# A nanobody against a Sphingomonas response regulator

The starting design is a 123-residue nanobody (VHH), modelled against a helix and a nearby loop of a response regulator from Sphingomonas. All structures and binding effects here are computed predictions, with none measured.

Target sequence: MCHALIIEDEPFIALGIQDLLEEQGVDTVDIAATEDEAVHSALSRQPDLITADVTLLDGNGPAAVGKIRDELGEIPVIYITGTPDRIPSLPRSSAILIKPFSAGLFRKTFAEAVEGEASGC

Starting nanobody: QVQLQESGGGLVQAGGSLRLSCAASGQTSGLLAMGWFRQAPGKEREFVALIRRRDGSTYYADSVQGRFTISRDNAETTVYLQMNSLKPEDTAVYYCAALARSADSTTGFSVYWGQGTQVTVSS

In silico complex, binder last:
């Protein structure tokens, strides 16, 4: 069973990402719109993969990921951004997907993010 | 590539009900979700409700939860917003929106917007 967490505060974008993840065989998803929601969700049900928007209206994706990894350890992350220069140095098990992106690029990025990981994906 | 046509707006007394409709036409095979946003004068456009095409799951803004219901027709190209227990703060232009995958699948996804229908709730 593969469970993903989507950190995204725009509902249509989050649903688009969910659709793409499900095409890759992700079984369940949670969606969080804020740092606090993301941390709470991850602690309630540990994700096998995180997709994180770099900027949120209330907080930011990298900060949320950092807090989650501090509590739960290494989890693969795909950062999704229109502004790649704003991502801090990439931590381990991280990938970047630059907007706009195709479904094909998403598929490739997903495969690379979970490759060699001991995850349910 | 997707055209959206809203209907059903109007003037209603506080506590009343109204039903909006939105029909999608054009390249609808790539639709992933449809929904409603609204914009009150002087405010930014805000999310109201959406329905996911694949499994029919629904999602609502906190401000309308329990009062508004989104649904769709059997063809999944028309969505409806049933608005009950209307308040003056629900007054806005309501926009239908659709999330669709790009026709060539190499460009990701796009959001399409209708032209809007006015809802006015008088006290």
């Amino acid at each position: 069973m593969c469970h993903a967490l989507i950190i995204e505060d725009e509902p249509f974008i989050a649903l688009g990402i969910q659709d793409l993840l499900e095409e890759q065989g992700v079984d369940t998803v949670d969606i969080a719109a804020t740092e606090d929601e993301a941390v709470h969700s991850a602690l309630s049900r540990q994700p096998d993969l995180i997709t994180a928007d770099v900027t949120l209206l209330d907080g930011n994706g990298p900060a949320a990921v950092g807090k989650i990894r501090d509590e739960l350890g290494e989890i693969p992350v795909i950062y999704i951004t229109g502004t790649p220069d704003r991502i801090p140095s990439l931590p381990r098990s991280s990938a970047i997907l630059i907007k706009p992106f195709s479904a094909g690029l998403f598929r490739k990025t997903f495969a690379e993010a979970v490759e060699g990981e001991a995850s349910g994906c | 590539q997707v055209q959206l046509q809203e209907s059903g707006g109007g003037l209603v007394q506080a506590g009343g009900s109204l039903r909006l409709s939105c029909a999608a036409s054009g390249q609808t095979s790539g639709l992933l979700a449809m929904g409603w946003f609204r914009q009150a004068p002087g405010k930014e456009r805000e999310f109201v409700a959406l329905i996911r095409r694949r499994d029919g799951s629904t999602y609502y803004a906190d401000s309308v939860q329990g009062r508004f219901t989104i649904s769709r027709d059997n063809a999944e190209t028309t969505v409806y917003l049933q608005m009950n227990s209307l308040k003056p703060e629900d007054t806005a232009v309501y926009y239908c929106a659709a999330l669709a995958r790009s026709a060539d699948s190499t460009t990701g996804f796009s959001v399409y917007w209708g032209q809007g229908t006015q809802v006015t709730v008088s006290s």

Residues are numbered sequentially along each chain, without an antibody numbering scheme. The target's F12 is surrounded by the nanobody's framework residues F37 and F47, L50 of CDR2, and A97, L99 and V111 of CDR3. Further along the helix, the target's acidic D19, E22 and E23 form salt bridges with the nanobody's R52, R54 and R101. CDR3 also makes backbone hydrogen bonds to the target's F101 and A103.

Each round mutates the nanobody and compares it with the reference, the best design so far.

## The helix around F12

Would a variant with G35L and R54F be preferred over the starting design for engaging the target? No, the starting design is predicted to bind far better. G35 of CDR1 lies at the fringe of the target's F12, while R54 pairs with the target's D19 and E22. The variant has no reliable pose. Leucine may crowd F12, and phenylalanine cannot form salt bridges, but the two effects cannot be separated.

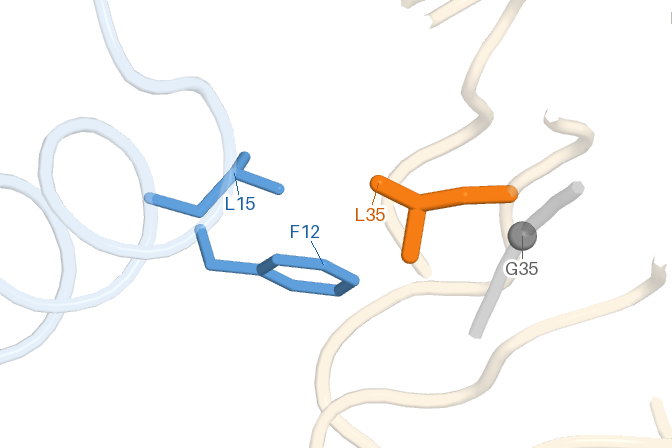
G35L near the target's F12 and L15, with the old side chain gray, the new one orange and target residues blue. Each close-up shows one of several predicted models, with close polar atoms joined by dashes; only those that persist from model to model count as bonds in the text.

Is it correct to say that V111Y outperforms the reference? Yes, it is predicted to bind better, and it becomes the reference. Valine contacts only the target's F12, whereas tyrosine also reaches I13. The nanobody's F47, L99 and F109 gain hydrophobic contacts too, although A97 loses F12 and R101 loses its bridge to D19. Fuller coverage of this nonpolar patch probably outweighs those losses.

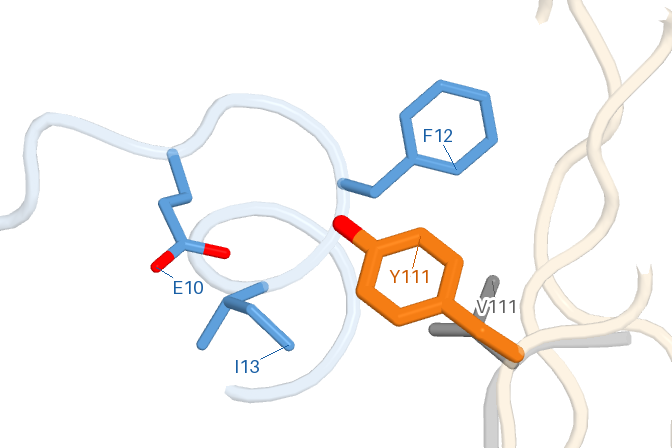
V111Y with the target's E10, F12 and I13.

## CDR3 and the target's loop

Does T106S favour or disfavour binding? It is predicted to do neither, so the reference stays. Threonine only grazes the target's F101 and S102, and serine similarly grazes P100 and F101. The nanobody's F109 loses its contact with I17, at no evident cost.

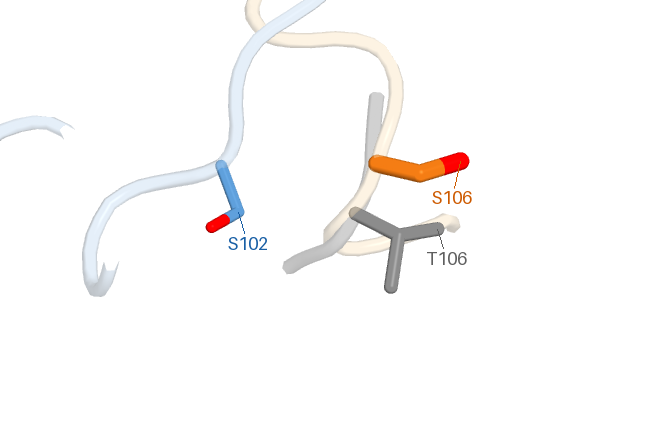
T106S beside the target's S102.

Does R101W make the association less stable? No, the modelled association becomes more stable, and the mutation is kept. The arginine's remaining salt bridge, to the target's E23, gives way to tryptophan packing against the target's L20, F101, S102 and A103. The nanobody's Y111 also gains a hydrogen bond to E10. A broad ring between helix and loop seems to be worth more here than an ion pair.

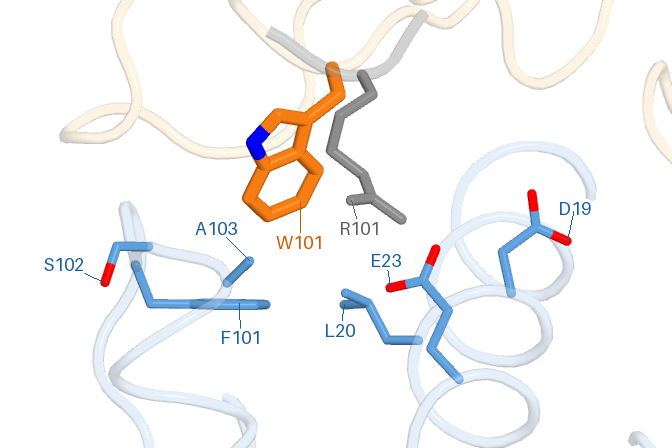
R101W among the target's D19, L20, E23, F101, S102 and A103.

Do A33I, A97I, L99M and G108W together compromise recognition of the target? Yes, predicted recognition suffers badly, and the reference stays. In the reference, A33, A97 and L99 touch or border the target's F12, and G108 bonds through its backbone to the target's F101. The variant cannot be placed with confidence. Added bulk may overfill the interface, though no single mutation can be blamed.

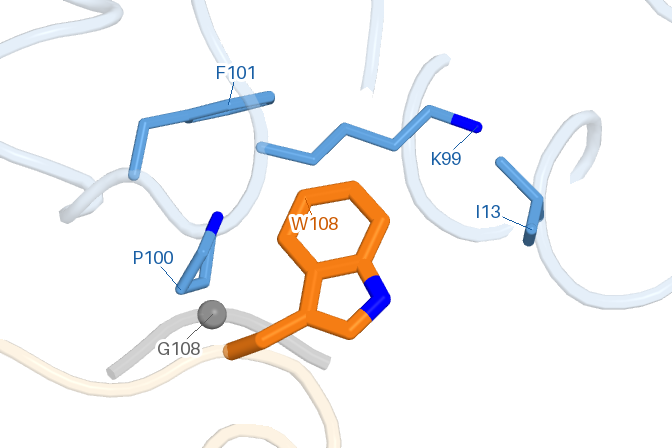
G108W near the target's I13, K99, P100 and F101.

## CDR2 along the helix

Would a variant with G35S, L50I, R52Y and A98P be preferred over the reference? No, the reference is expected to bind far better. G35 and A98 border the target's F12, L50 rests on P11, F12 and L15, and R52 bridges to D19 and E22. Again no dependable pose emerges. Losing the arginine's charge and stiffening the CDR3 backbone with proline are both plausible costs.

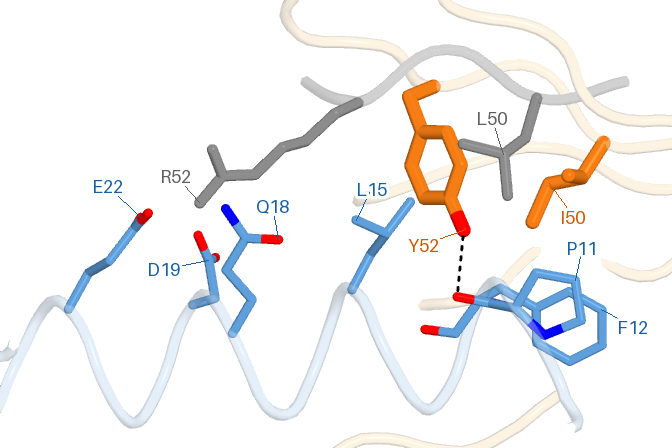
R52Y and L50I with the target's P11, F12, L15, Q18, D19 and E22.

Is it correct to say that L50I with R54H outperforms the reference? No, the pair is predicted to underperform by a wide margin and is dropped. Isoleucine keeps leucine's contacts with the target's P11, F12 and L15. Histidine, shorter than arginine and mostly uncharged, loses the bridges to E22 and E23 and the packing on D19. That makes R54H the likelier cause, though the pair is tested together and packing around F12 and I13 also shifts.

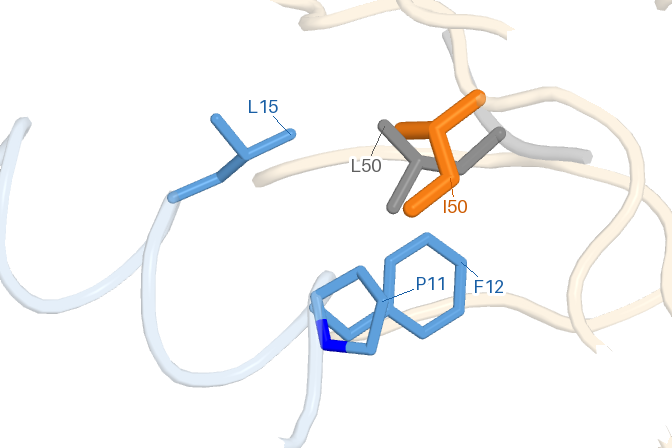
L50I against the target's P11, F12 and L15.

## CDR3 between helix and loop

Do M34R and G108A favour or disfavour binding? Together they favour it in the prediction, and both are carried forward. Position 34 of CDR1 only skims the target's F12 as either residue. A108 keeps the backbone hydrogen bond to the target's F101 and adds packing against F101 and A103. The nanobody's W101 trades A103 for D19 and E23, and Y111 loses its bond to E10. The added methyl group is a plausible source of the gain, but it is not tested alone.

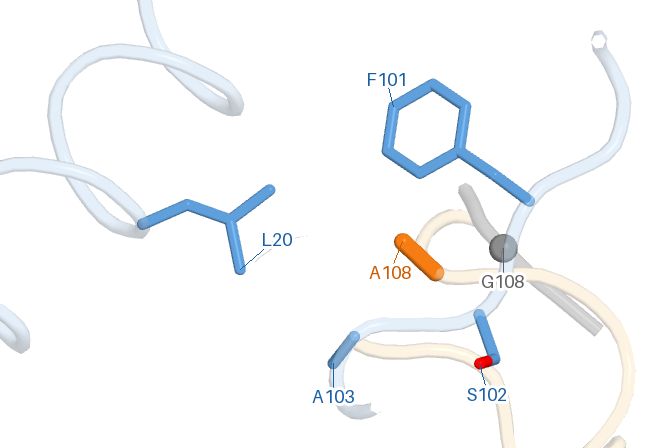
G108A with the target's L20, F101, S102 and A103.

Do L99Y and T107W make the association less stable? Yes, it is predicted to be far less stable, and neither is kept. Tyrosine contacts the target's I13 as well as F12, and tryptophan lies against K99, P100 and F101, where threonine made only glancing contact with the loop. Meanwhile the nanobody's A108 loses its packing on F101, and Y111 loses I13. The large rings may displace their neighbours, but the contacts do not fully explain so large a drop.

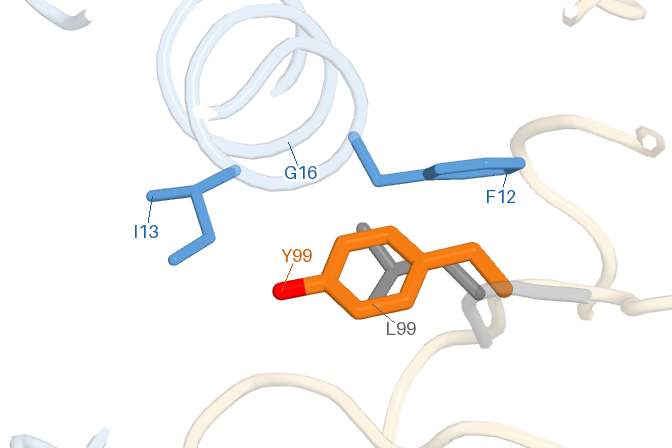
L99Y with the target's F12, I13 and G16.

Does T106S compromise recognition in the present reference? No, predicted recognition is essentially unaffected, and threonine stays. Both side chains just brush the target's P100, F101 and S102, suggesting again that threonine's methyl group contributes little.

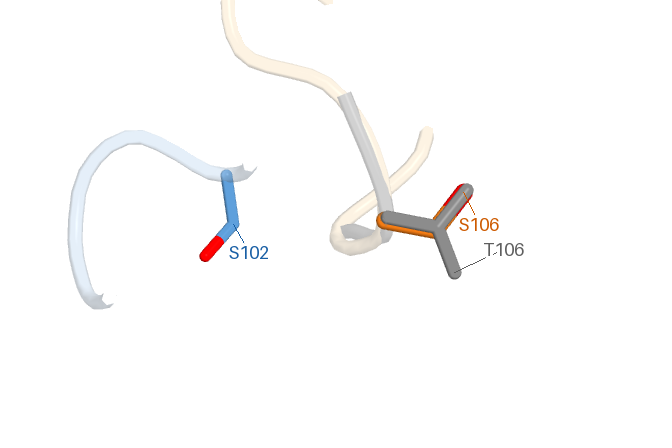
T106S next to the target's S102.

Would a variant with R34Q and F109Q be preferred over the reference? No, the reference is predicted to bind better. Position 34 stays peripheral to the target's F12. F109 covers the target's G16 and L20, whereas glutamine keeps G16 and bonds to its backbone but loses L20. The nanobody's A108 also loses its backbone bond to the target's F101, and W101 shifts from D19 and E23 to A103. A polar amide probably suits this nonpolar surface less well, although R34Q may contribute.

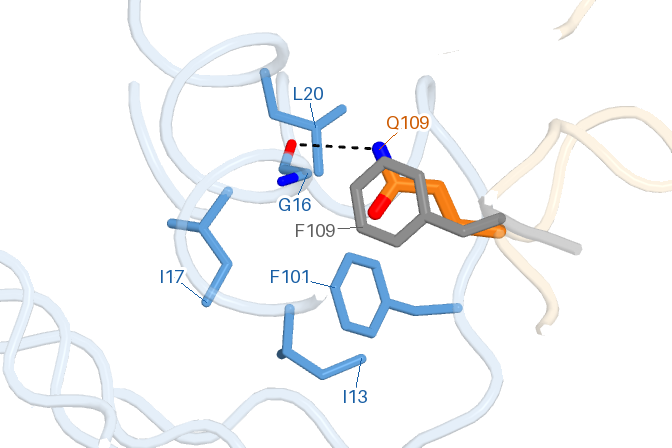
F109Q among the target's I13, G16, I17, L20 and F101.

## The acidic patch and the rim

Is it correct to say that R52K outperforms the reference? No, its predicted binding is far weaker, so arginine stays. Arginine lies along the target's L15 and Q18 and bridges to both D19 and E22. Lysine keeps the D19 bridge and hydrogen-bonds to Q18, but loses E22 and the packing. The charge is unchanged, so arginine's reach and broad, flat tip appear to matter.

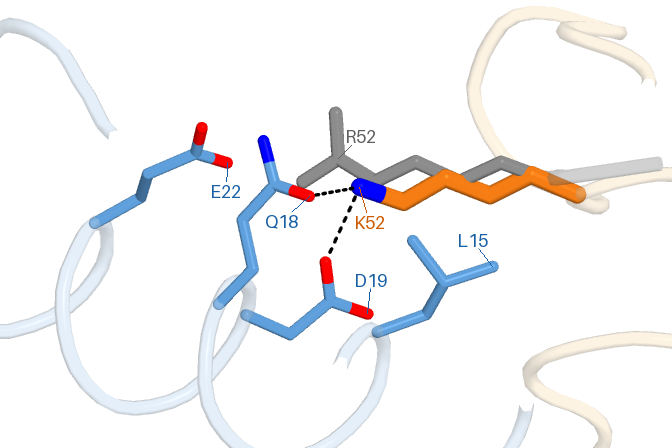
R52K with the target's L15, Q18, D19 and E22.

Does S105P favour or disfavour binding? It does neither in the prediction and is not adopted in this round. Serine and proline both make only marginal contact with the target's S102. The nanobody's T106 gains a backbone hydrogen bond to S102, without a clear benefit.

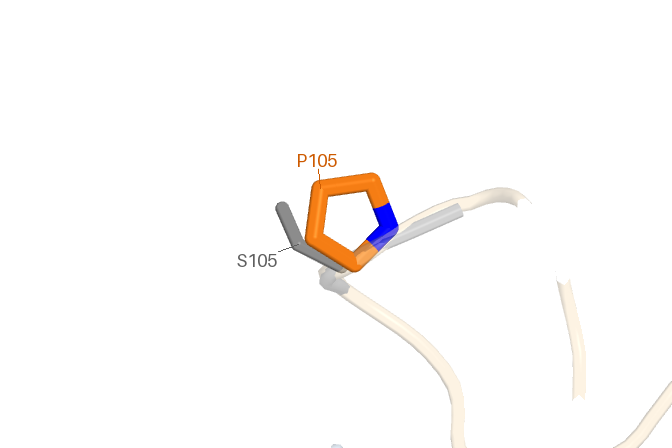
S105P, with no target residue close enough to be drawn.

Do L32I, L50V, S105P and T107K make the association less stable? No, the computed association becomes more stable, and all four enter the reference. Position 32 of CDR1 moves from the target's D19 to G16, and V50 keeps F12 and L15 while giving up P11. P105 and K107 remain at the rim, and T106 again bonds to the target's S102. The nanobody's A97 gains contact with F12 as A33 loses it. S105P alone was neutral, so the gain probably involves the other mutations, but the contacts do not single one out.

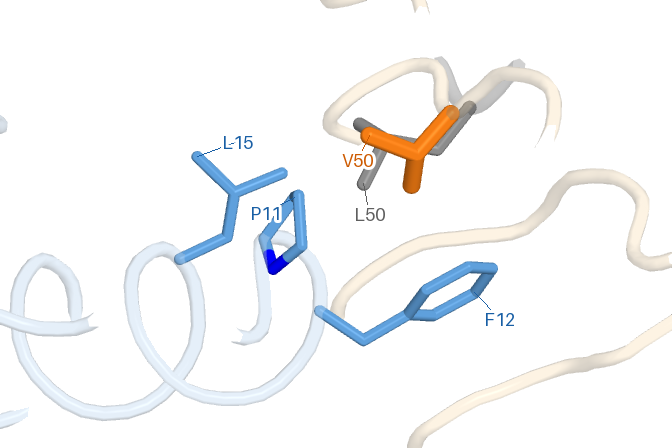
L50V with the target's P11, F12 and L15.

## The hydrophobic centre and its neighbours

Do G35Y, R52H, K107M and F109L compromise recognition? Yes, predicted recognition is severely compromised, and the reference stays. G35 borders the target's F12, R52 pairs with D19 and E22, K107 skims the loop, and F109 covers G16, I17 and L20. The variant yields no trustworthy pose. Crowding at 35, lost salt bridges at 52 and thinner packing at 109 could each contribute.

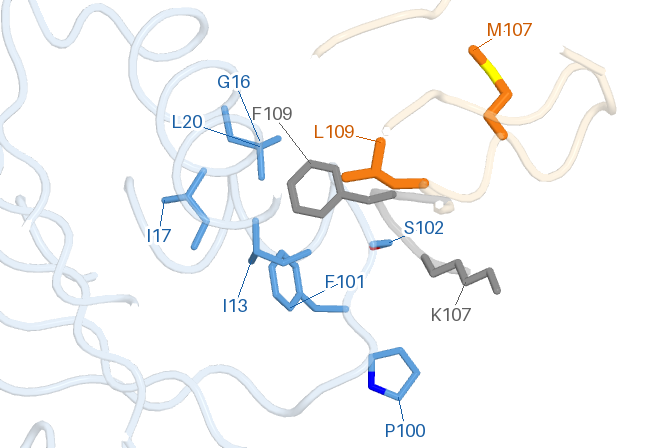
F109L and K107M, laid onto the earlier design's pose, with the target's I13, G16, I17, L20, P100, F101 and S102.

Would A97W be preferred over the reference? No, the reference is predicted to bind better. Tryptophan contacts the target's F12, as alanine already does, and reaches nothing new. The nanobody's I32 loses G16 and L99 loses I13, suggesting that the large ring pushes its neighbours out of place.

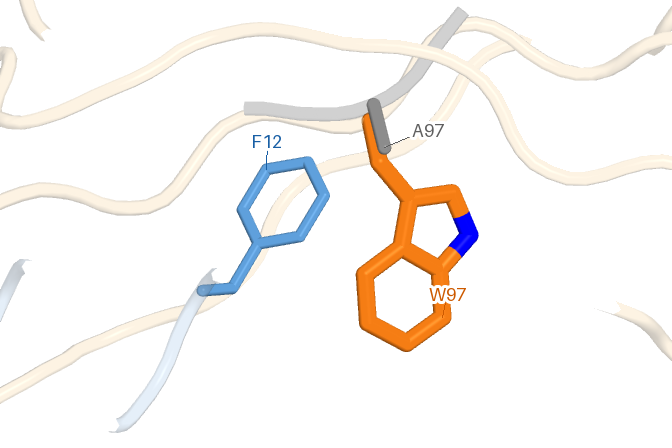
A97W against the target's F12.

## What this target wants from a binder

The best design carries L32I, M34R, L50V, R101W, S105P, T107K, G108A and V111Y. It has a confidently modelled interface and is predicted to bind far better than the start.

Final nanobody: QVQLQESGGGLVQAGGSLRLSCAASGQTSGLIARGWFRQAPGKEREFVAVIRRRDGSTYYADSVQGRFTISRDNAETTVYLQMNSLKPEDTAVYYCAALAWSADPTKAFSYYWGQGTQVTVSS

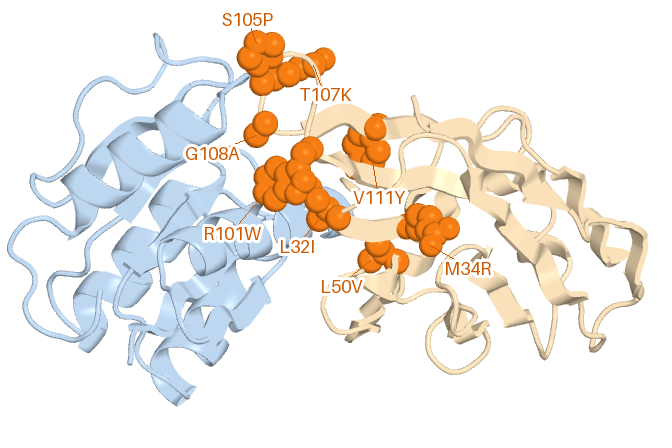
The whole final complex, with the target pale blue, the nanobody pale orange and the side chains that differ from the start as orange spheres.

The predictions favour a close hydrophobic fit around the target's F12 and I13, supplied by the nanobody's F37, F47, V50, A97, L99 and Y111. Tyrosine beats valine at 111, while alanine beats tryptophan at 97. Every variant that replaces G35 loses its pose, though always alongside other mutations.

Along the helix, the models favour aromatic cover for the target's G16, I17 and L20, from the nanobody's F109 and W101. The acidic D19, E22 and E23 are best met by arginines at 52 and 54. Even lysine is a poor substitute at 52, and the evidence for 54 comes from combined mutations.

At the target's loop, the favoured design makes backbone hydrogen bonds from T106 and A108 to the target's S102 and F101, with a small side chain at 108. Positions 105 and 106 tolerate the modest changes tried. The predictions advise against crowding F12, replacing the two CDR2 arginines and, more tentatively, putting a polar side chain at 109.